How can a small protein grip a surface that mixes greasy side chains, exposed backbone and charges? The target, a PqqD family protein from Chloroflexota, poses this problem across its strands and neighbouring helices: a binder has to cover nonpolar patches while satisfying the polar groups it takes out of water.

Target: MELNKYPAPHNQVATRIVDGSAVIVLADSGEVMVLNAVGTRIWQLTDGIRTVQEIIESIQREYAVAPEQAHNDVAELLQKLMDSNALVLREQPIPSPIK

Starting minibinder, 63 residues: PIEEDPGRFWVYNSFRLLDEDAEVMKKEVREFVSKNLVKFDEESAREIDELVDEFLELRKKLQ

Here is the predicted structure of the unmutated complex.
């Protein structure tokens, strides 16, 4: 997974945080996914403004996890989401909507 | 600390909506999500219903 790319939700995704868990629904397939607390945090950081590396670093700071495990597990979740067409990797960040 | 899975710190479950009746889909998503949460109350159900409504609008736009 390229660390300098910007993961962002695919435009077909509808999502909410329900009781601390992300619920993700894909318009094309009808797939519904529910993430645990850590997966939800990774999903929230997937905003098209942060790189993959920045997401991994945030998880390392927020959780008691070895850097290698944070890298591997974040990369694995993001890859699964890409394979399901739930997110895309952008070459450039989404222009930040400051307001 | 990550306590939900000692060998993996994220987990997800999934299923696929097959019915096109909005009320059936809302029931199915509520049931699926409730099995995956510690707490599922009326606010949770309302959030799910709104989520399904958004999904249906997206599906119309992407046809």
């Amino acid at each position: 997974m390229e660390l300098n790319k910007y993961p962002a939700p695919h435009n077909q995704v509808a999502t909410r945080i329900v009781d601390g868990s992300a619920v993700i629904v894909l318009a094309d397939s009808g797939e519904v996914m529910v993430l645990n607390a850590v997966g939800t945090r990774i999903w929230q950081l997937t905003d098209g403004i942060r790189t993959v590396q920045e997401i991994i670093e945030s998880i390392q700071r927020e959780y008691a996890v070895a850097p290698e495990q944070a890298h591997n597990d974040v990369a694995e979740l993001l890859q699964k989401l890409m394979d399901s067409n739930a997110l895309v990797l952008r070459e450039q960040p989404i222009p930040s909507p400051i307001k | 600390p990550i306590e939900e899975d000692p060998g993996r710190f994220w987990v997800y479950n999934s299923f696929r909506l097959l019915d096109e009746d909005a009320e059936v889909m809302k029931k199915e998503v509520r049931e699926f999500v409730s099995k995956n949460l510690v707490k599922f109350d009326e606010e949770s159900a309302r959030e799910i219903d709104e989520l399904v409504d958004e999904f249906l609008e997206l599906r119309k736009k992407l046809q």

Nothing here is measured in a lab; every structure and outcome is a computer prediction. All mutations are in the binder.

## Mutant 1

Q: Is p.Trp10Pro with p.Leu51Val positive, negative or null for predicted affinity?

A: Null, most likely, so the starting design stays. Loop residue 10 trades target Asp73, Glu76, Leu77 and Lys80 for a backbone hydrogen bond to target Asn36. In the second helix, the shorter Val51 loses target Val23 but keeps leucine's other contacts.

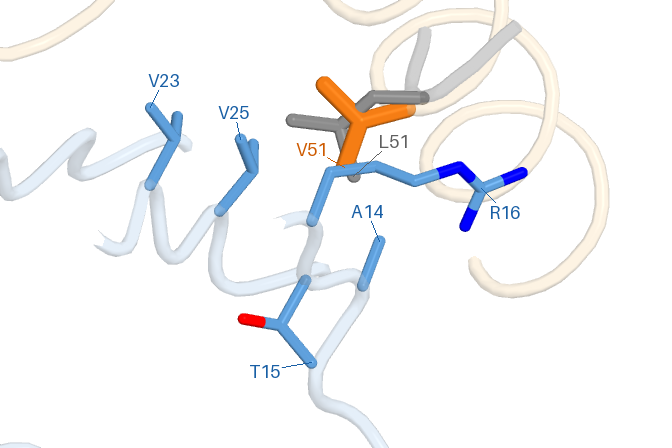
p.Leu51Val, old side chain gray and new orange, with target Ala14, Val23 and Val25 in blue. The close-ups each come from a single predicted structure, whose polar contacts are dashed; the text counts only contacts that most of the models share.

## Mutant 2

Q: Is predicted binding enhanced by p.Leu37Phe with p.Leu58Phe?

A: No, diminished. Loop residue 37 adds target Asp19 to its contacts, while helix residue 58 exchanges target Ala27 for Ala14. These shifts do not readily explain the decline.

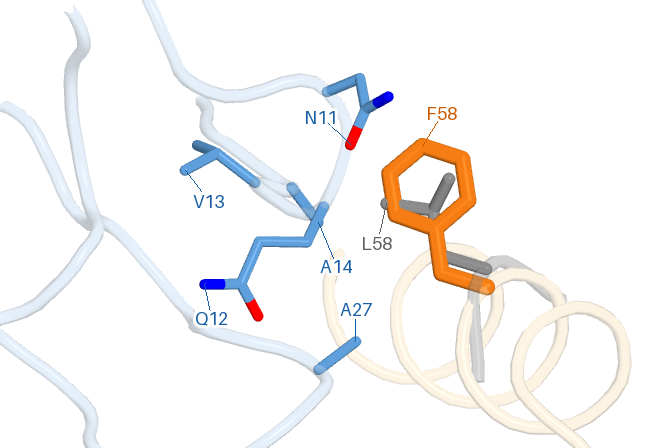
p.Leu58Phe with target Gln12, Val13, Ala14 and Ala27.

## Mutant 3

Q: Which direction does modelled binding move with p.Glu4Lys and p.Arg59Gln?

A: Nowhere; it stays about flat. Loop residue Lys4 only grazes the target. On the second helix, Gln59, a hydrogen-bond donor like arginine, keeps the bond to target Ala27's backbone.

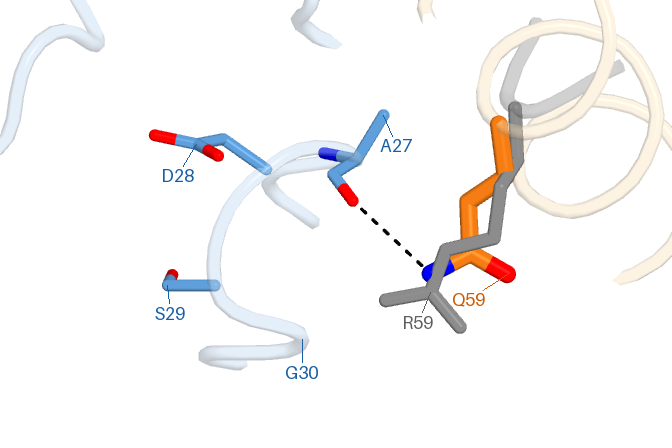
p.Arg59Gln with target Ala27 and Asp28.

## Mutant 4

Q: How would you rate p.Tyr12Ile with p.Ile48Leu for predicted affinity?

A: Positive, most likely; both mutations enter the best design so far. On the binder's strand, Ile12 keeps target Met33, Leu35 and Lys80 and adds Leu77. Helix residue Leu48 reaches target Val18 as well as Val23. Aliphatic side chains plausibly fit these greasy patches well, though neither mutation can be credited alone.

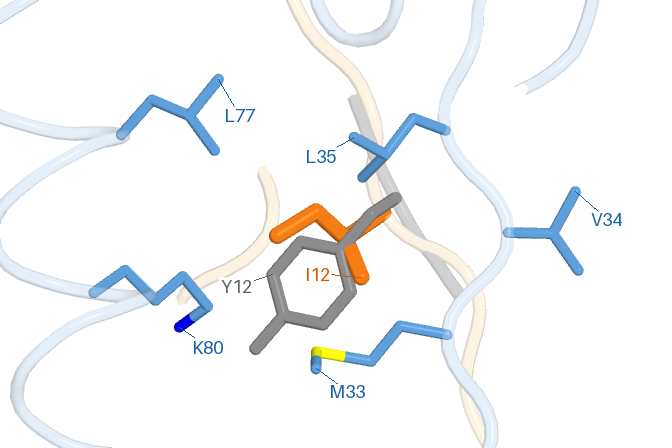
p.Tyr12Ile with target Met33, Leu35, Leu77 and Lys80.

## Mutant 5

Q: Do p.Ile12Leu and p.Leu51Tyr enhance predicted binding?

A: No, it is greatly diminished. No reliable bound arrangement emerges, so the new contacts are unknown. Tyrosine may be too bulky for Leu51's place against target Ala14, Val23 and Val25, but the altered branching at strand position 12 could also matter.

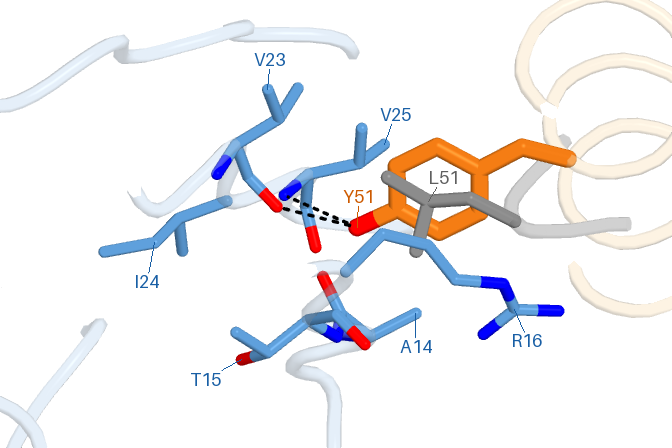
p.Leu51Tyr with target Ala14, Val23 and Val25.

## Mutant 6

Q: Which way does computed binding go with p.Leu51Trp and p.Phe55Val?

A: Steeply downward. Trp51 hydrogen-bonds to target Ala14's backbone and reaches Ile24 and Val32, but Val55, a helical turn away, loses target Leu26 and Gly30. Binder Glu50's salt bridge to target Arg16 also goes. Redistributing bulk may seat the helix poorly.

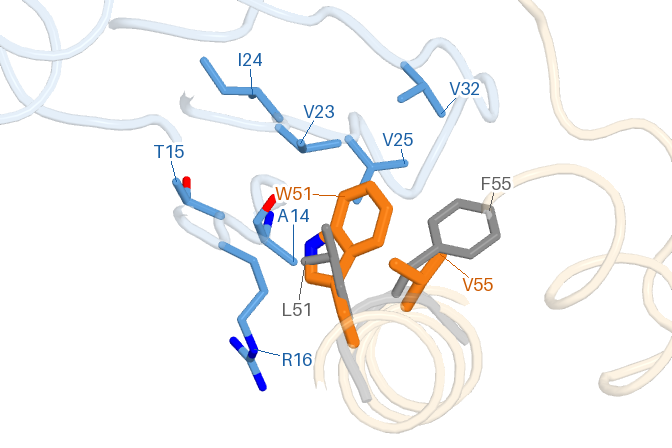
p.Leu51Trp and p.Phe55Val with target Ala14, Val25 and Val32.

## Mutant 7

Q: Are p.Ser14Val and p.Glu47Trp together positive, negative or null for expected affinity?

A: Negative, most likely. Strand residue 14 still lies against target Glu31 and Met33. Helix residue 47 gives up a salt bridge with target Arg16 for a glancing touch, so lost charge pairing is a possible cause.

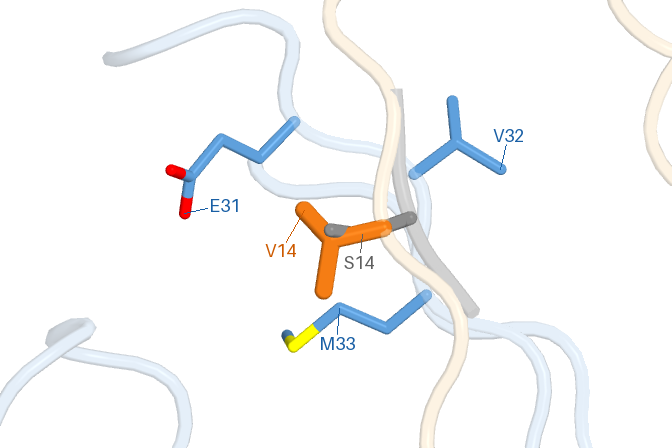
p.Ser14Val with target Glu31 and Met33.

## Mutant 8

Q: Is modelled binding enhanced by p.Trp10His with p.Leu48Glu?

A: No, sharply diminished. His10 bonds to target Asn36's backbone but keeps only Leu77 of tryptophan's partners on the target helix. Glu48 loses target Val23 and brings a charge against nonpolar Val18. Either change could be costly.

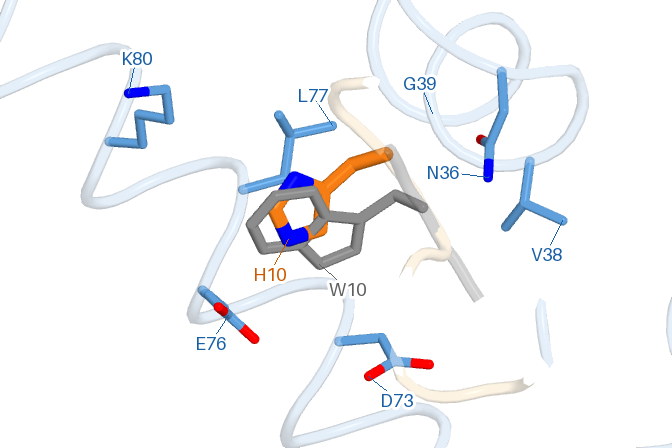
p.Trp10His with target Asn36, Asp73, Leu77 and Lys80.

## Mutant 9

Q: Where does predicted binding move with p.Val29Ile and p.Leu51Ala?

A: Downward. Ile29, in the first helix, sits more firmly on target Val32, but Ala51 scarcely reaches target Ala14, Arg16 and Val25. A methyl group is probably too little to cover this patch.

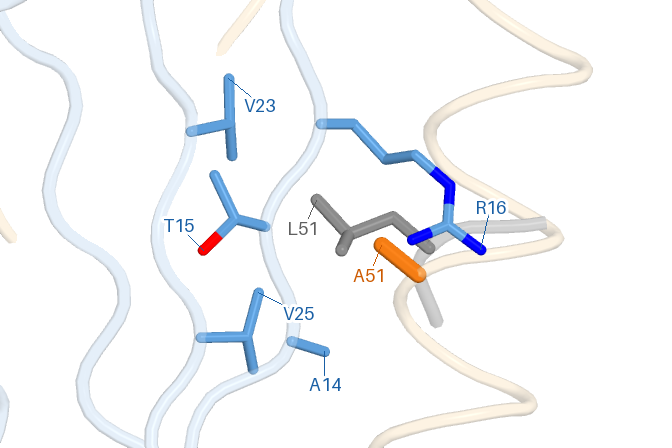
p.Leu51Ala with target Ala14, Arg16 and Val25.

## Mutant 10

Q: How do p.Val38Leu and p.Arg59Leu rate for computed affinity?

A: Negative, most likely. Binder loop residue 38 merely brushes target Asp19 in either form. Leu59 rests on target Ala27 but cannot donate arginine's side-chain hydrogen bond, and may suit this polar loop less well.

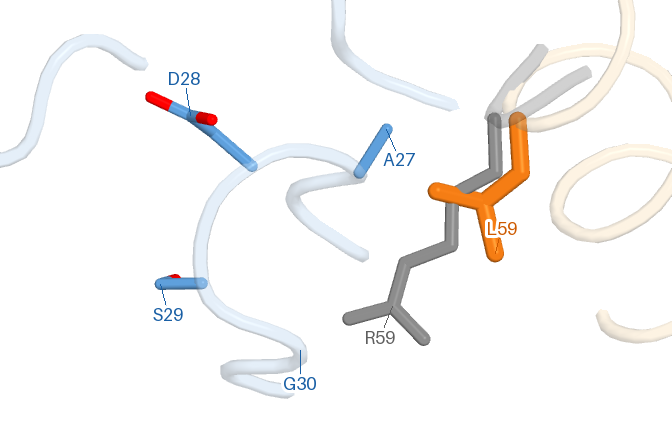
p.Arg59Leu with target Ala27, Asp28 and Ser29.

## Mutant 11

Q: Is predicted binding enhanced by p.Pro1Asn with p.Glu3Tyr?

A: Yes, enhanced, and both join the best design so far. Neither old residue holds a steady contact. Now Asn1 lies against target Tyr63 and pairs backbones with Ala64, while Tyr3 nestles among target Val38, Ile59, Tyr63, Val65 and Gln69. Together they appear to anchor the binder's N-terminal loop on a largely hydrophobic patch.

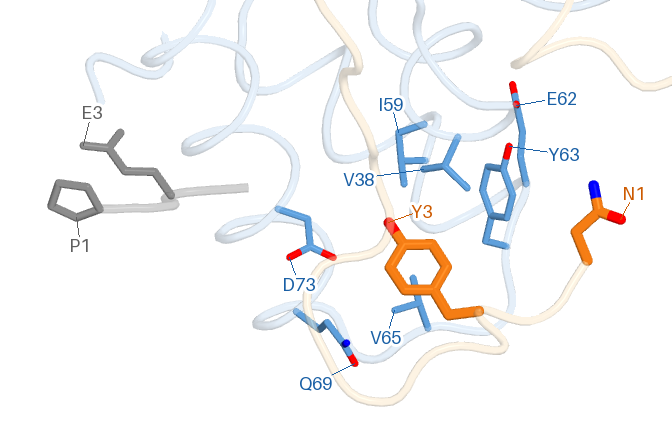
p.Glu3Tyr and p.Pro1Asn, old binder overlaid on the new pose, with target Val38, Ile59 and Tyr63.

## Mutant 12

Q: Which direction does modelled binding take with p.Arg16Lys and p.Arg59Glu?

A: Downward. Binder strand residue 16 loses its hydrogen bond to target Ser29's backbone, and residue 59 loses its bond to target Ala27. Glutamate cannot donate to a carbonyl and might be repelled by nearby target Asp28.

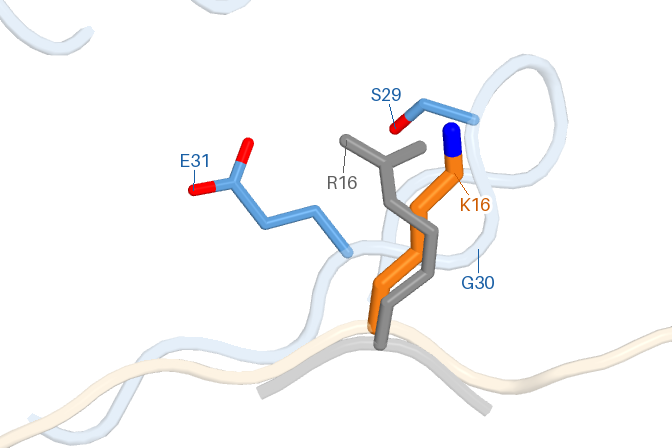
p.Arg16Lys with target Ser29 and Gly30.

## Mutant 13

Q: Is p.Trp10Pro with p.Ser44Asp positive, negative or null for predicted affinity?

A: Negative, most likely. Pro10 bonds to target Asn36's backbone but abandons Asp73, Glu76 and Lys80, while helix residue Asp44 sets a charge against target Val18. Proline is tolerated in mutant 1, so the partner mutation or the changed background may matter.

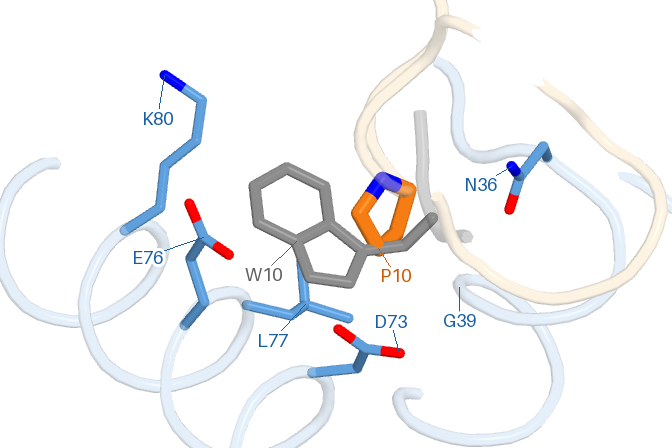
p.Trp10Pro with target Asn36, Asp73 and Leu77.

## Mutant 14

Q: Do p.Gly7Thr and p.Phe9His enhance computed binding?

A: No, it is much diminished. Thr7 finds no lasting partner, and His9 loses phenylalanine's packing against target Val38, Val65 and Gln69. Neighbouring hydrogen bonds rearrange, suggesting that a more polar ring, the loss of flexible glycine, or both reshape the loop.

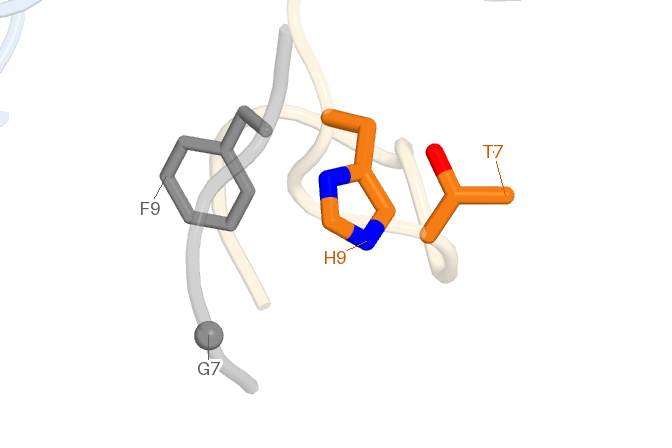
p.Phe9His and p.Gly7Thr, old binder overlaid on the new pose.

## Mutant 15

Q: Which way does predicted binding move with p.Glu4Pro and p.Asn13Trp?

A: It stays about level. Pro4 only skims target Asn36. Strand residue Trp13 keeps the backbone bond to target Val34 and adds packing there, but binder Asn36 loses its contact with that valine, perhaps cancelling the gain.

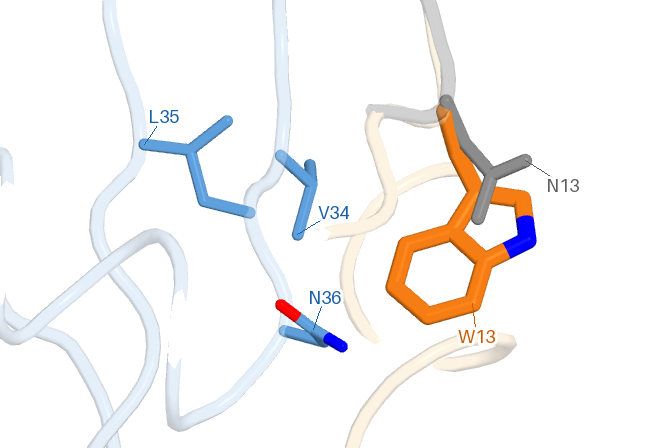
p.Asn13Trp with target Val34 and Asn36.

## Mutant 16

Q: How would you rate p.Asn13Trp with p.Phe55Tyr for expected affinity?

A: Null, most likely. Trp13 again preserves strand pairing, and Tyr55 covers target Val25, Leu26, Ala27 and Gly30 as phenylalanine does. Binder Arg59's hydrogen bond to target Ala27 disappears, so that bond seems dispensable here.

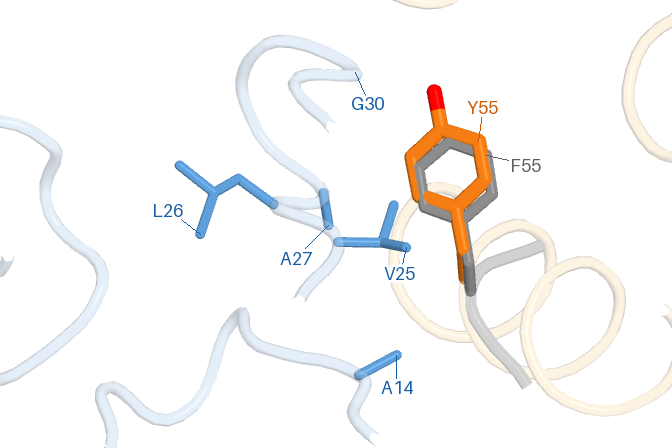
p.Phe55Tyr with target Val25, Leu26, Ala27 and Gly30.

## Mutant 17

Q: Is modelled binding enhanced by p.Glu50Asp with p.Phe55Ile?

A: No, essentially unaltered. The shorter Asp50 loses the salt bridge to target Arg16, for which other acidic residues on the binder's helix may compensate. Ile55 trades target Leu26 and Gly30 for Ala14, suggesting that a ring is optional.

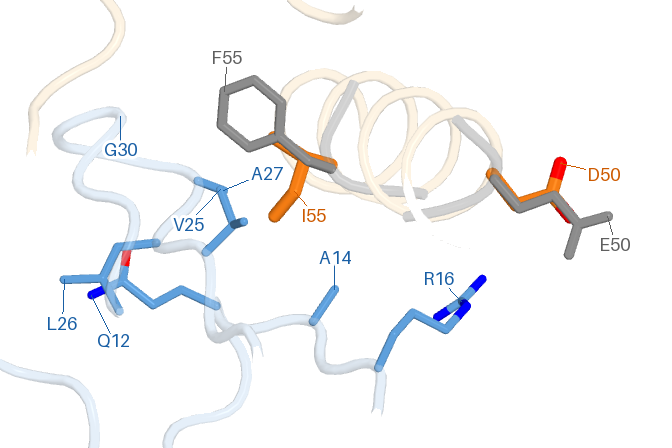
p.Phe55Ile and p.Glu50Asp with target Ala14, Arg16 and Val25.

## Mutant 18

Q: Where does computed binding go with p.Trp10Pro and p.Ser14Thr?

A: Downward. Pro10 again keeps only Leu77 on the target helix, and bonds to target Asn36 as binder Phe9 and Val11 let go of it. Thr14 loses target Glu31. The repeated decline points toward proline in this background, without isolating it.

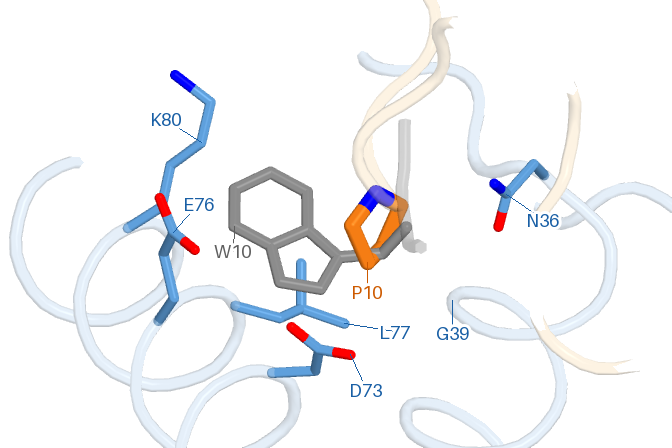
p.Trp10Pro with target Asn36, Glu76, Leu77 and Lys80.

## Mutant 19

Q: Are p.Ile2Glu and p.Pro6Ser together positive, negative or null for predicted affinity?

A: Strongly negative, most likely. Residue 2's faint contact moves from target Ala64 to Ala37 and Val38, and Ser6's backbone bonds to target Asn36. Binder Phe9 loses target Val38, and binder Trp10 loses target Lys80 and its hydrogen bond to Asp73. Added charge or lost rigidity may pull the loop out of position.

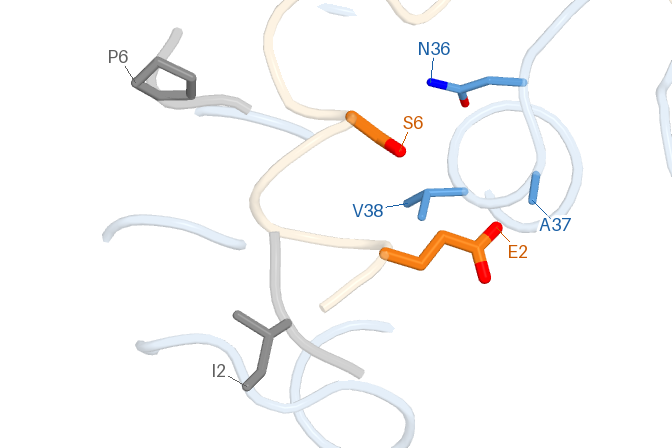
p.Pro6Ser and p.Ile2Glu, old binder overlaid on the new pose, with target Asn36, Ala37 and Val38.

## What this target wants

The best design overall is mutant 11, carrying p.Pro1Asn, p.Glu3Tyr, p.Tyr12Ile and p.Ile48Leu: NIYEDPGRFWVINSFRLLDEDAEVMKKEVREFVSKNLVKFDEESARELDELVDEFLELRKKLQ

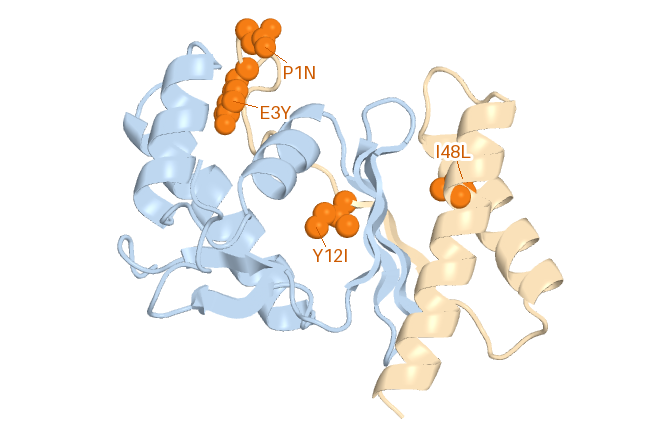
The final complex, target pale blue and binder pale orange, with side chains changed from the start as orange spheres.

Because mutations come in pairs, preferences at single positions are inferences. The predictions favor a binder strand whose backbone, with its flanking residues, pairs along target Gly30 to Asn36, while Ile12 reaches target Leu35 and Leu77. Ahead of it they favor Asn1 and an aromatic loop: Tyr3 and Phe9 around target Val38 and Val65, and Trp10 along target Asp73 to Lys80.

On the second helix, they favor leucine at 48, a medium aliphatic residue at 51 and a sizeable hydrophobic one at 55, covering target Val18, Val23 and Val25. Acidic residues face target Arg16, and arginine or glutamine suits position 59.

They argue against aromatic bulk or alanine at 51, negative charge beside target Val18, histidine at 9 or 10, and casual changes to binder Ile2, Pro6 or Gly7, which touch little but may shape the loop.